How does a binder grip a surface where greasy side chains lie among polar and charged ones? It must cover the former without stranding the latter away from water. Here a nanobody faces that problem on a CobW C-terminal domain-containing protein from Deinococcus.

Target sequence: MISVSRTSALSTPNRRKSFTLEADQCLSLWGWQALTERIVTRPGHVLRVKGHLSLDAHPERLLVQAVRDVMTIEPTGQPRDNTCQLVVIGRDLNPSEEREFFARALTFQPSNPLARTGVAAER

Starting nanobody: QVQLQESGGGLVQAGGSLRLSCVASGRISSFNMIVWFRQAPGKERKFVAAISFLFTLYAESVKGRFTISRDNAKNTVHLQMNSLKPEDTAVYYCHSADVASGEEYWGKGTQVTVSS

The two are predicted to dock like this:
């Protein structure tokens, strides 16, 4: 048992940390939504995000830049390469927790896109 | 429970404009991402535009011609479609999801037909 594994949680308040979220797959729009909602609901923690995304709903590789409460996502003009790499800079963040959340967001799959909301049929 | 309803579709000549609306009703407690998709007959559904609290994103084929916007007070998202082309003919669907529950919501769609 390693009781000292809490190395920075007790003694390092408000320190900025940099870590990377990586995947060799596309992120669904809804997985991306989950990540952006996590950023919004924790104001002051994520300070900067920079990197690239492949989204299953978009054919191009996307450039992501976020600083505080301003985010831009721009198509790069290149086909998506089915990878994601995001460098996150923030404070009071636990990289292991963020990676765990990212891993779950990667598994979020949209249901049948034309599935009816109930029994309504396509005309 | 969340329900989405599109409106504003119709027949328009090439070069014209239409404004689509997606009204959300029910238990939407935050401004989640709203996405427009479109599906032409015999084709797979394709992404058009998305809006969330932090960003907007457009398909390359509509960038500069379409503008997505949100009216938070009315739980409504608009898609302003300018310089319409016959290739824009499709049924347009709005979509949202509750990422916590995994539930997804689709409208019934609104037809847009662009004649040359």
């Amino acid at each position: 048992m390693i009781s000292v594994s809490r190395t920075s949680a007790l003694s390092t308040p408000n320190r900025r940390k940099s870590f990377t979220l990586e995947a060799d797959q596309c992120l669904s729009l809804w997985g991306w939504q989950a990540l952006t909602e996590r950023i919004v609901t924790r104001p002051g923690h994520v300070l900067r995000v920079k990197g690239h995304l492949s989204l299953d709903a978009h054919p191009e590789r996307l450039l992501v830049q976020a600083v505080r409460d301003v985010m831009t996502i721009e198509p790069t003009g290149q086909p998506r390469d089915n990878t994601c790499q995001l460098v996150v800079i923030g404070r009071d963040l636990n990289p292991s927790e963020e990676r765990e959340f990212f891993a779950r967001a990667l598994t979020f799959q949209p249901s049948n896109p034309l599935a009816r909301t109930g029994v309504a049929a396509e005309r | 429970q969340v329900q989405l309803q599109e409106s504003g579709g119709g027949l328009v000549q090439a070069g014209g404009s239409l404004r689509l609306s997606c009204v959300a009703s029910g238990r939407i407690s935050s401004f989640n991402m709203i996405v427009w998709f479109r599906q032409a007959p015999g084709k797979e559904r394709k992404f058009v535009a998305a809006i969330s609290f932090l960003f907007t994103l457009y398909a390359e084929s509509v960038k500069g011609r379409f503008t997505i916007s949100r009216d938070n007070a009315k739980n409504t998202v608009h898609l302003q479609m300018n310089s319409l082309k016959p290739e824009d003919t499709a049924v347009y669907y709005c979509h949202s999801a509750d990422v916590a529950s995994g539930e997804e919501y689709w409208g019934k769609g609104t037809q847009v037909t662009v004649s040359s």

Residues are numbered sequentially along each chain, not by an antibody scheme. All structures, and all verdicts on whether binding rises, falls or holds, are computed rather than measured. Each design is built from and compared with the incumbent, the best so far.

## Positions 52 and 102

What happens with aspartate in place of the binder's Ser52 and tyrosine in place of Gly102? Predicted affinity decreases. Tyr102 reaches target Phe108, but Asp52 finds no steady partner, and the binder shifts, costing its CDR2 loop contacts with target Thr36 and Met71.

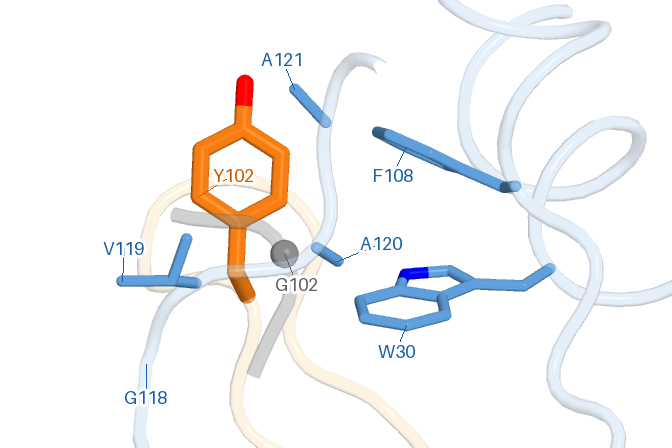
Tyrosine in place of Gly102 near target Trp30 and Phe108, with old side chains gray, new ones orange and target residues blue. Only one of the repeated predictions is pictured each time, with dashes for its possible hydrogen bonds; only those that persist from model to model count as bonds in the text.

## Positions 32 and 35

How do aspartate in place of Asn32 and isoleucine in place of Val35 fare? The design is expected to be a weaker binder. Ile35 simply keeps valine's contact with target Leu29, while Asp32 leaves target Glu37, perhaps because the two acids repel.

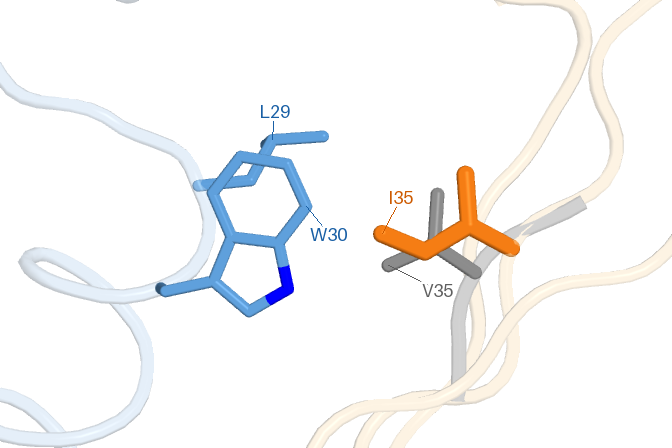
Isoleucine in place of Val35, beside target Leu29 and Trp30.

## Positions 58 and 95

What about serine in place of Tyr58 and valine in place of His95? Predicted affinity increases, making this the incumbent. Position 58 bonds to target His58 through its backbone, which needs no ring. Valine may suit target Trp30 better than polar histidine does, though the binder also shifts, bringing its Phe31 against target Glu37, Val40 and Thr41.

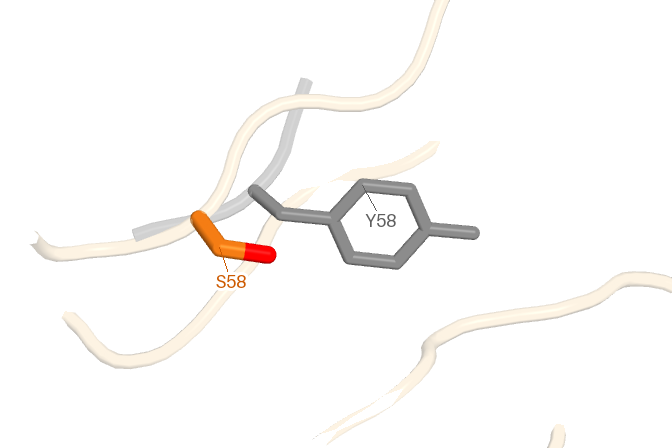
Serine in place of Tyr58, with no target residue close enough to draw.

## Positions 55 and 95

What follows from valine in place of Phe55 and isoleucine in place of Val95? Predicted affinity is far lower, and no reliable binding arrangement emerges. Valine may be too short to replace the ring against target Trp32 and Ile73, or isoleucine may crowd target Trp30.

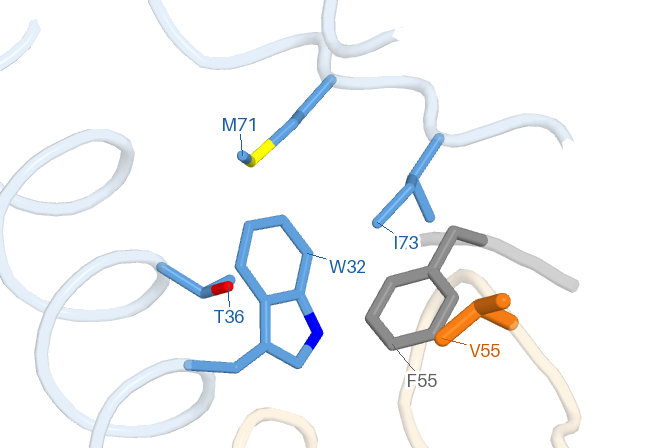
Valine in place of Phe55, with target Trp32, Thr36, Met71 and Ile73.

## Positions 97, 99 and 102

How does CDR3 take tyrosine in place of Ala97, isoleucine in place of Val99 and methionine in place of Gly102? The edits are predicted to diminish binding. Met102 reaches target Phe108, but position 97 loses target Pro110 and its backbone hydrogen bond to target Gln33. The added bulk may displace the loop.

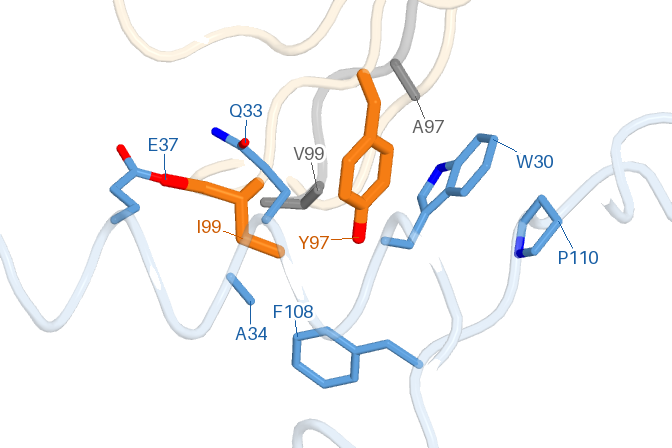
Isoleucine in place of Val99 and tyrosine in place of Ala97, near target Trp30, Ala34 and Phe108.

## Positions 55 and 58

And glutamate in place of Phe55, with valine in place of Ser58? Predicted affinity decreases sharply, leaving no trustworthy model of the complex. Burying a charge beside target Trp32 and Ile73 is probably costly, although the valine may contribute.

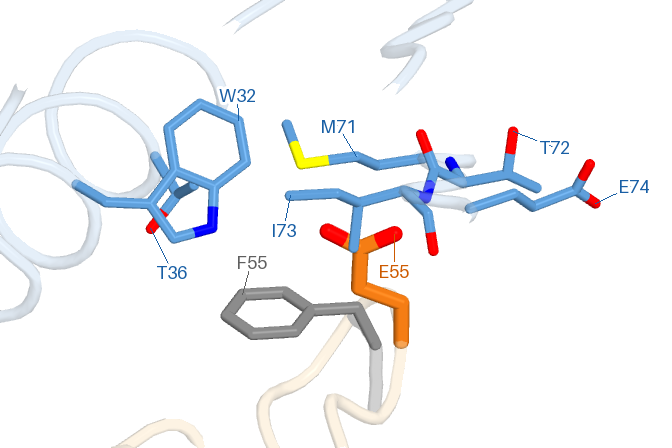
Glutamate in place of Phe55, overlaid on the earlier design's pose near target Trp32 and Ile73.

## Positions 52, 55 and 100

What comes of aspartate in place of Ser52, tryptophan in place of Phe55 and arginine in place of Ala100? This design is expected to be a stronger binder and becomes the incumbent. Tryptophan keeps target Trp32 and Ile73 and adds Leu29, Thr36 and Met71. Both it and Asp52 hydrogen-bond to target Thr36, while Arg100 forms a salt bridge with target Glu37. Asp52 had no steady partner earlier, so its role seems to depend on its surroundings.

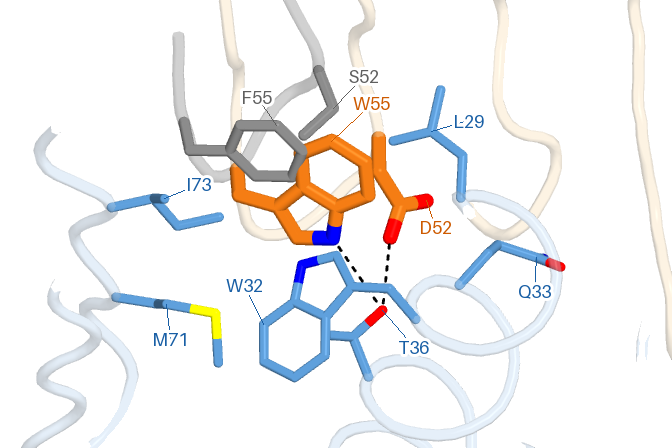
Tryptophan in place of Phe55 and aspartate in place of Ser52, around target Trp32, Thr36 and Met71.

## Positions 54, 58 and 104

Where do tyrosine in place of Leu54, glycine in place of Ser58 and leucine in place of Glu104 lead? Predicted affinity is lower. Gly58 retains the backbone bond, but Tyr54 loses target Thr36 and Met71. Leucine still touches target Trp30, yet cannot reproduce glutamate's hydrogen bonds to target Trp30, Ser111 and Asn112.

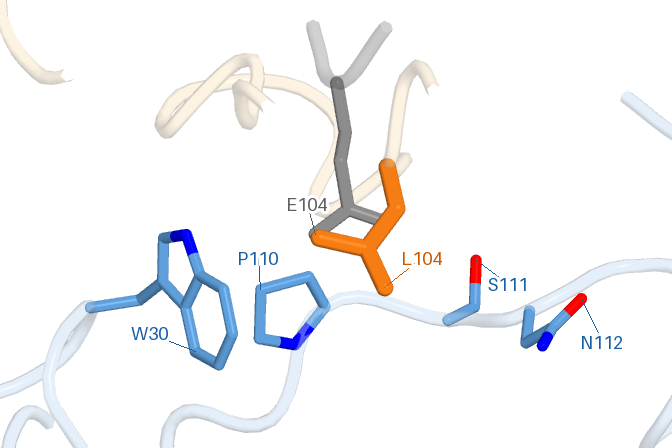
Leucine in place of Glu104, with target Trp30, Pro110, Ser111 and Asn112.

## Positions 31 and 56

What is the effect of leucine in place of Phe31 and lysine in place of Thr56? They are predicted to boost binding, and both are carried forward. The contacts do not explain why: Leu31 only grazes target Glu37 and Val40, where phenylalanine rested, and position 56 still just brushes target Ile73.

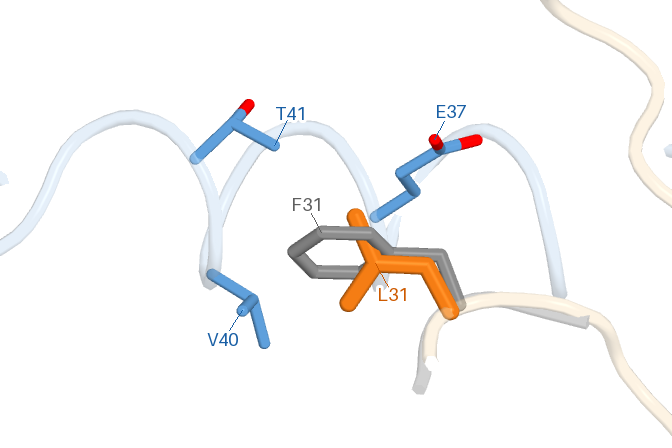
Leucine in place of Phe31, near target Glu37, Val40 and Thr41.

## Positions 31, 35 and 57

How about tyrosine in place of Leu31, glutamine in place of Val35 and glycine in place of Leu57? A much weaker binder is expected, with no dependable placement on the target. Glutamine would put a polar group against target Leu29, and glycine removes the side chain covering target His58 and Leu62. Any of the three edits could be responsible.

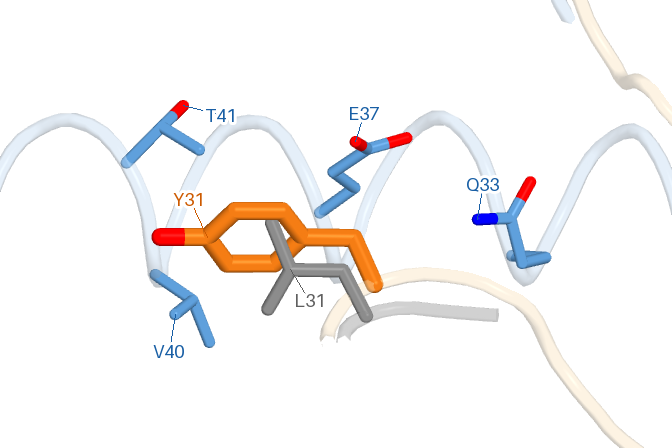
Tyrosine in place of Leu31, overlaid on the earlier design's pose near target Glu37 and Val40.

## Positions 53, 58 and 97

What do tyrosine in place of Phe53, tyrosine in place of Ser58 and methionine in place of Ala97 bring? Predicted affinity decreases. Each position keeps its target partner, but the binder's Val99 slips off target Trp30, possibly nudged by the larger Met97.

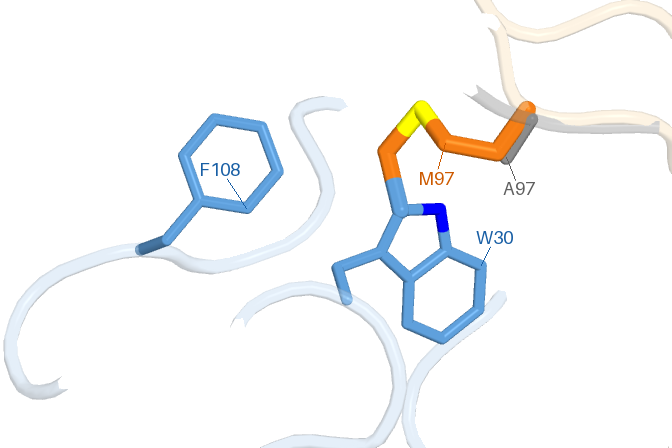
Methionine in place of Ala97, beside target Trp30 and Phe108.

## Positions 58 and 102

Does tyrosine in place of both Ser58 and Gly102 change the picture? Predicted affinity is lower. Neither ring gains a firm contact, while the binder's Trp55 loses target Leu29 and its Arg100 no longer lies against target Glu37.

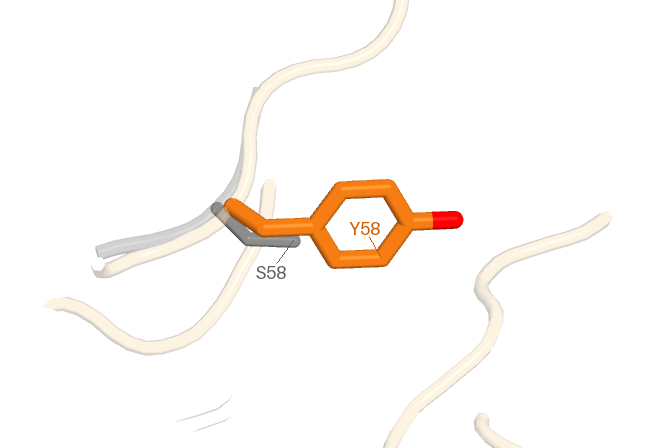
Tyrosine in place of Ser58, with no target residue within drawing range.

## Positions 33 and 53

What results from tryptophan in place of Met33 and histidine in place of Phe53? The pair is predicted to diminish binding greatly. Position 33 trades target Trp30 for Trp32, His53 lets go of target Val40, and the binder shifts. Flexible methionine may fit where a rigid ring cannot.

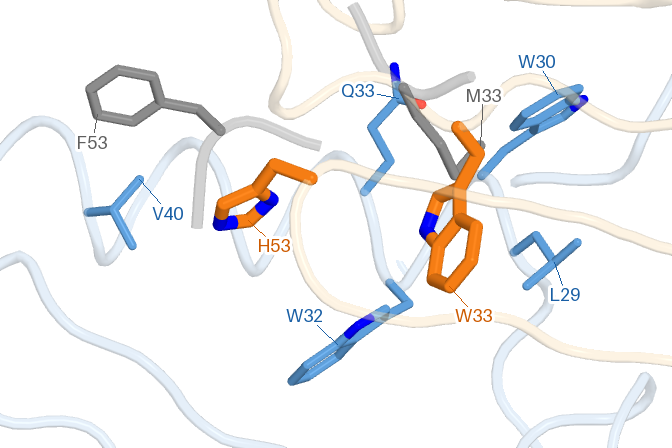
Tryptophan in place of Met33 and histidine in place of Phe53, with target Trp30, Trp32 and Val40.

## Positions 53, 54 and 98

How do tyrosine in place of Phe53, methionine in place of Leu54 and serine in place of Asp98 turn out? Predicted affinity increases, giving a new incumbent. Tyr53 and Met54 keep their predecessors' contacts. Asp98 sat near the like charge of target Glu37, whereas serine hydrogen-bonds to it, a plausible source of the gain.

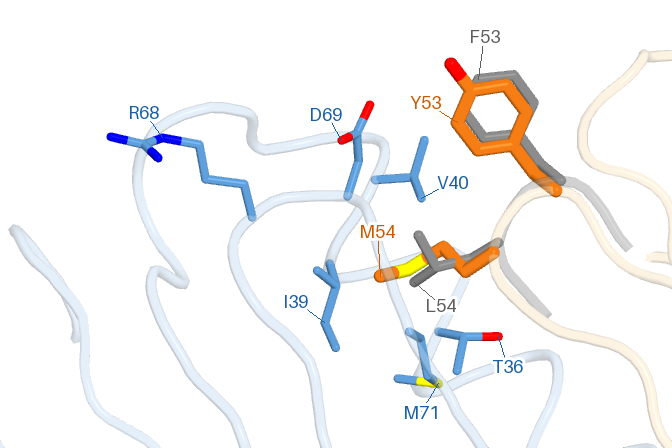
Methionine in place of Leu54 and tyrosine in place of Phe53, near target Thr36, Ile39, Val40 and Met71.

## Positions 57 and 99

What of asparagine in place of Leu57 and leucine in place of Val99? Predicted affinity is much lower. Asn57 hydrogen-bonds to target Ala57 and His58 but abandons Leu62, and Leu99 loses target Trp30 and the backbone bond to Gln33. New polar bonds apparently cannot repay these losses.

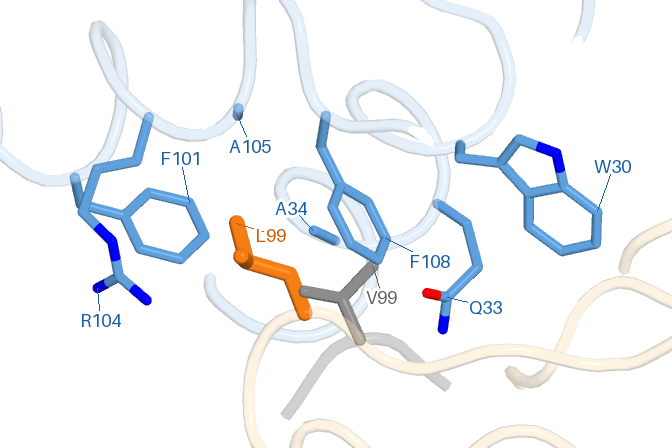
Leucine in place of Val99, among target Trp30, Ala34 and Phe108.

## Positions 57, 98 and 104

What happens with threonine in place of Leu57, glutamate in place of Ser98 and aspartate in place of Glu104? The design is expected to be a far weaker binder. Thr57 misses target Leu62, and Glu98 drops the bond to target Glu37. Asp104 keeps the charge but loses target Trp30 and Ser111, suggesting that reach matters.

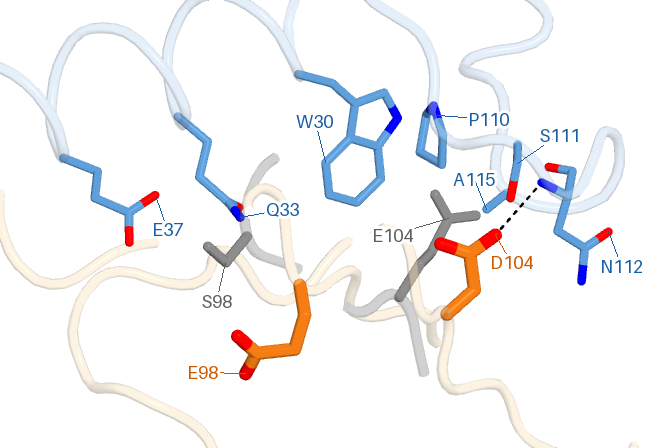
Aspartate in place of Glu104 and glutamate in place of Ser98, with target Trp30, Glu37 and Ser111.

## Positions 58 and 98

And phenylalanine in place of Ser58, with arginine in place of Ser98? Predicted affinity is about unchanged, so the incumbent stays. The backbone bond at 58 persists. Arg98 forms a salt bridge with target Glu37, but the binder's Arg100 moves off that residue, so the effects may cancel.

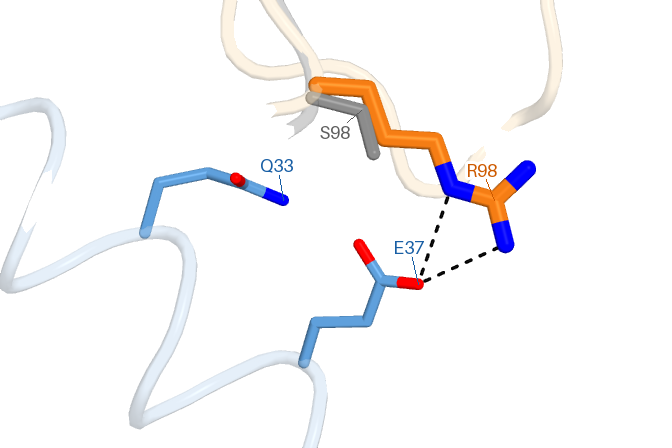
Arginine in place of Ser98, near target Gln33 and Glu37.

## Positions 31, 54 and 98

How do histidine in place of Leu31, leucine in place of Met54 and aspartate in place of Ser98 compare? Predicted affinity decreases. His31 leaves target Glu37 and Val40, Leu54 loses target Ile39 and Asp69, and Asp98 gives up serine's bond to Glu37.

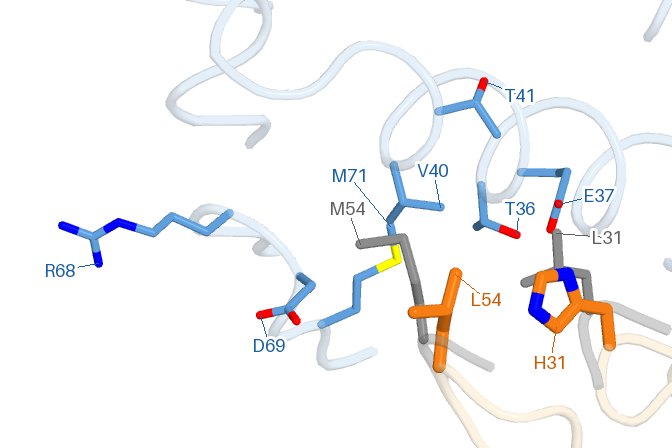
Leucine in place of Met54 and histidine in place of Leu31, near target Glu37, Val40 and Met71.

## What the target asks of a binder

The best design is the one that introduced Tyr53, Met54 and Ser98, and it also carries Leu31, Asp52, Trp55, Lys56, Ser58, Val95 and Arg100. Its interface is confidently modelled, and its predicted affinity is far higher than the starting nanobody's.

Final nanobody: QVQLQESGGGLVQAGGSLRLSCVASGRISSLNMIVWFRQAPGKERKFVAAIDYMWKLSAESVKGRFTISRDNAKNTVHLQMNSLKPEDTAVYYCVSASVRSGEEYWGKGTQVTVSS

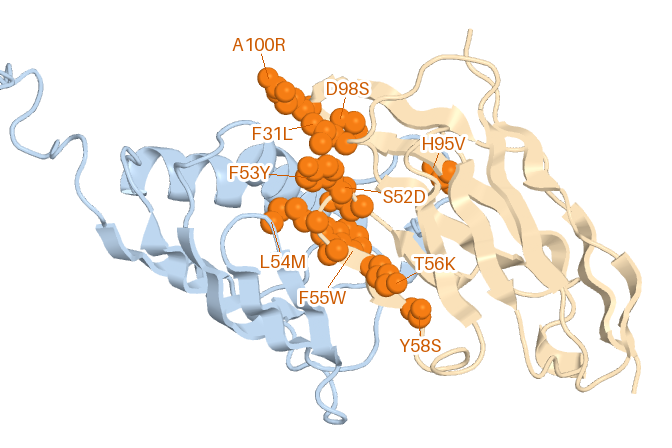
The final complex, target pale blue and binder pale orange, with side chains that differ from the start as orange spheres.

Because the edits came in groups, each position's role is an inference. The predictions favor a large aromatic at binder position 55 against target Trp32, Met71 and Ile73, flanked by a ring at 53 and methionine at 54 over target Val40, and leucine at 57 on target Leu62. Around target Leu29 and Trp30, they favor Met33 and compact nonpolar residues at 35, 95, 97 and 99.

Among polar contacts, they favor Asp52 bonding to target Thr36, glutamate at 104 reaching target Trp30 and Ser111, and a hydrogen-bond donor at 98 for target Glu37. Position 58 works through its backbone, so serine suffices. They disfavor acids near target Glu37, a small or charged residue at 55, glycine or polar residues at 57, and extra bulk at 33, 97, 99 or 102.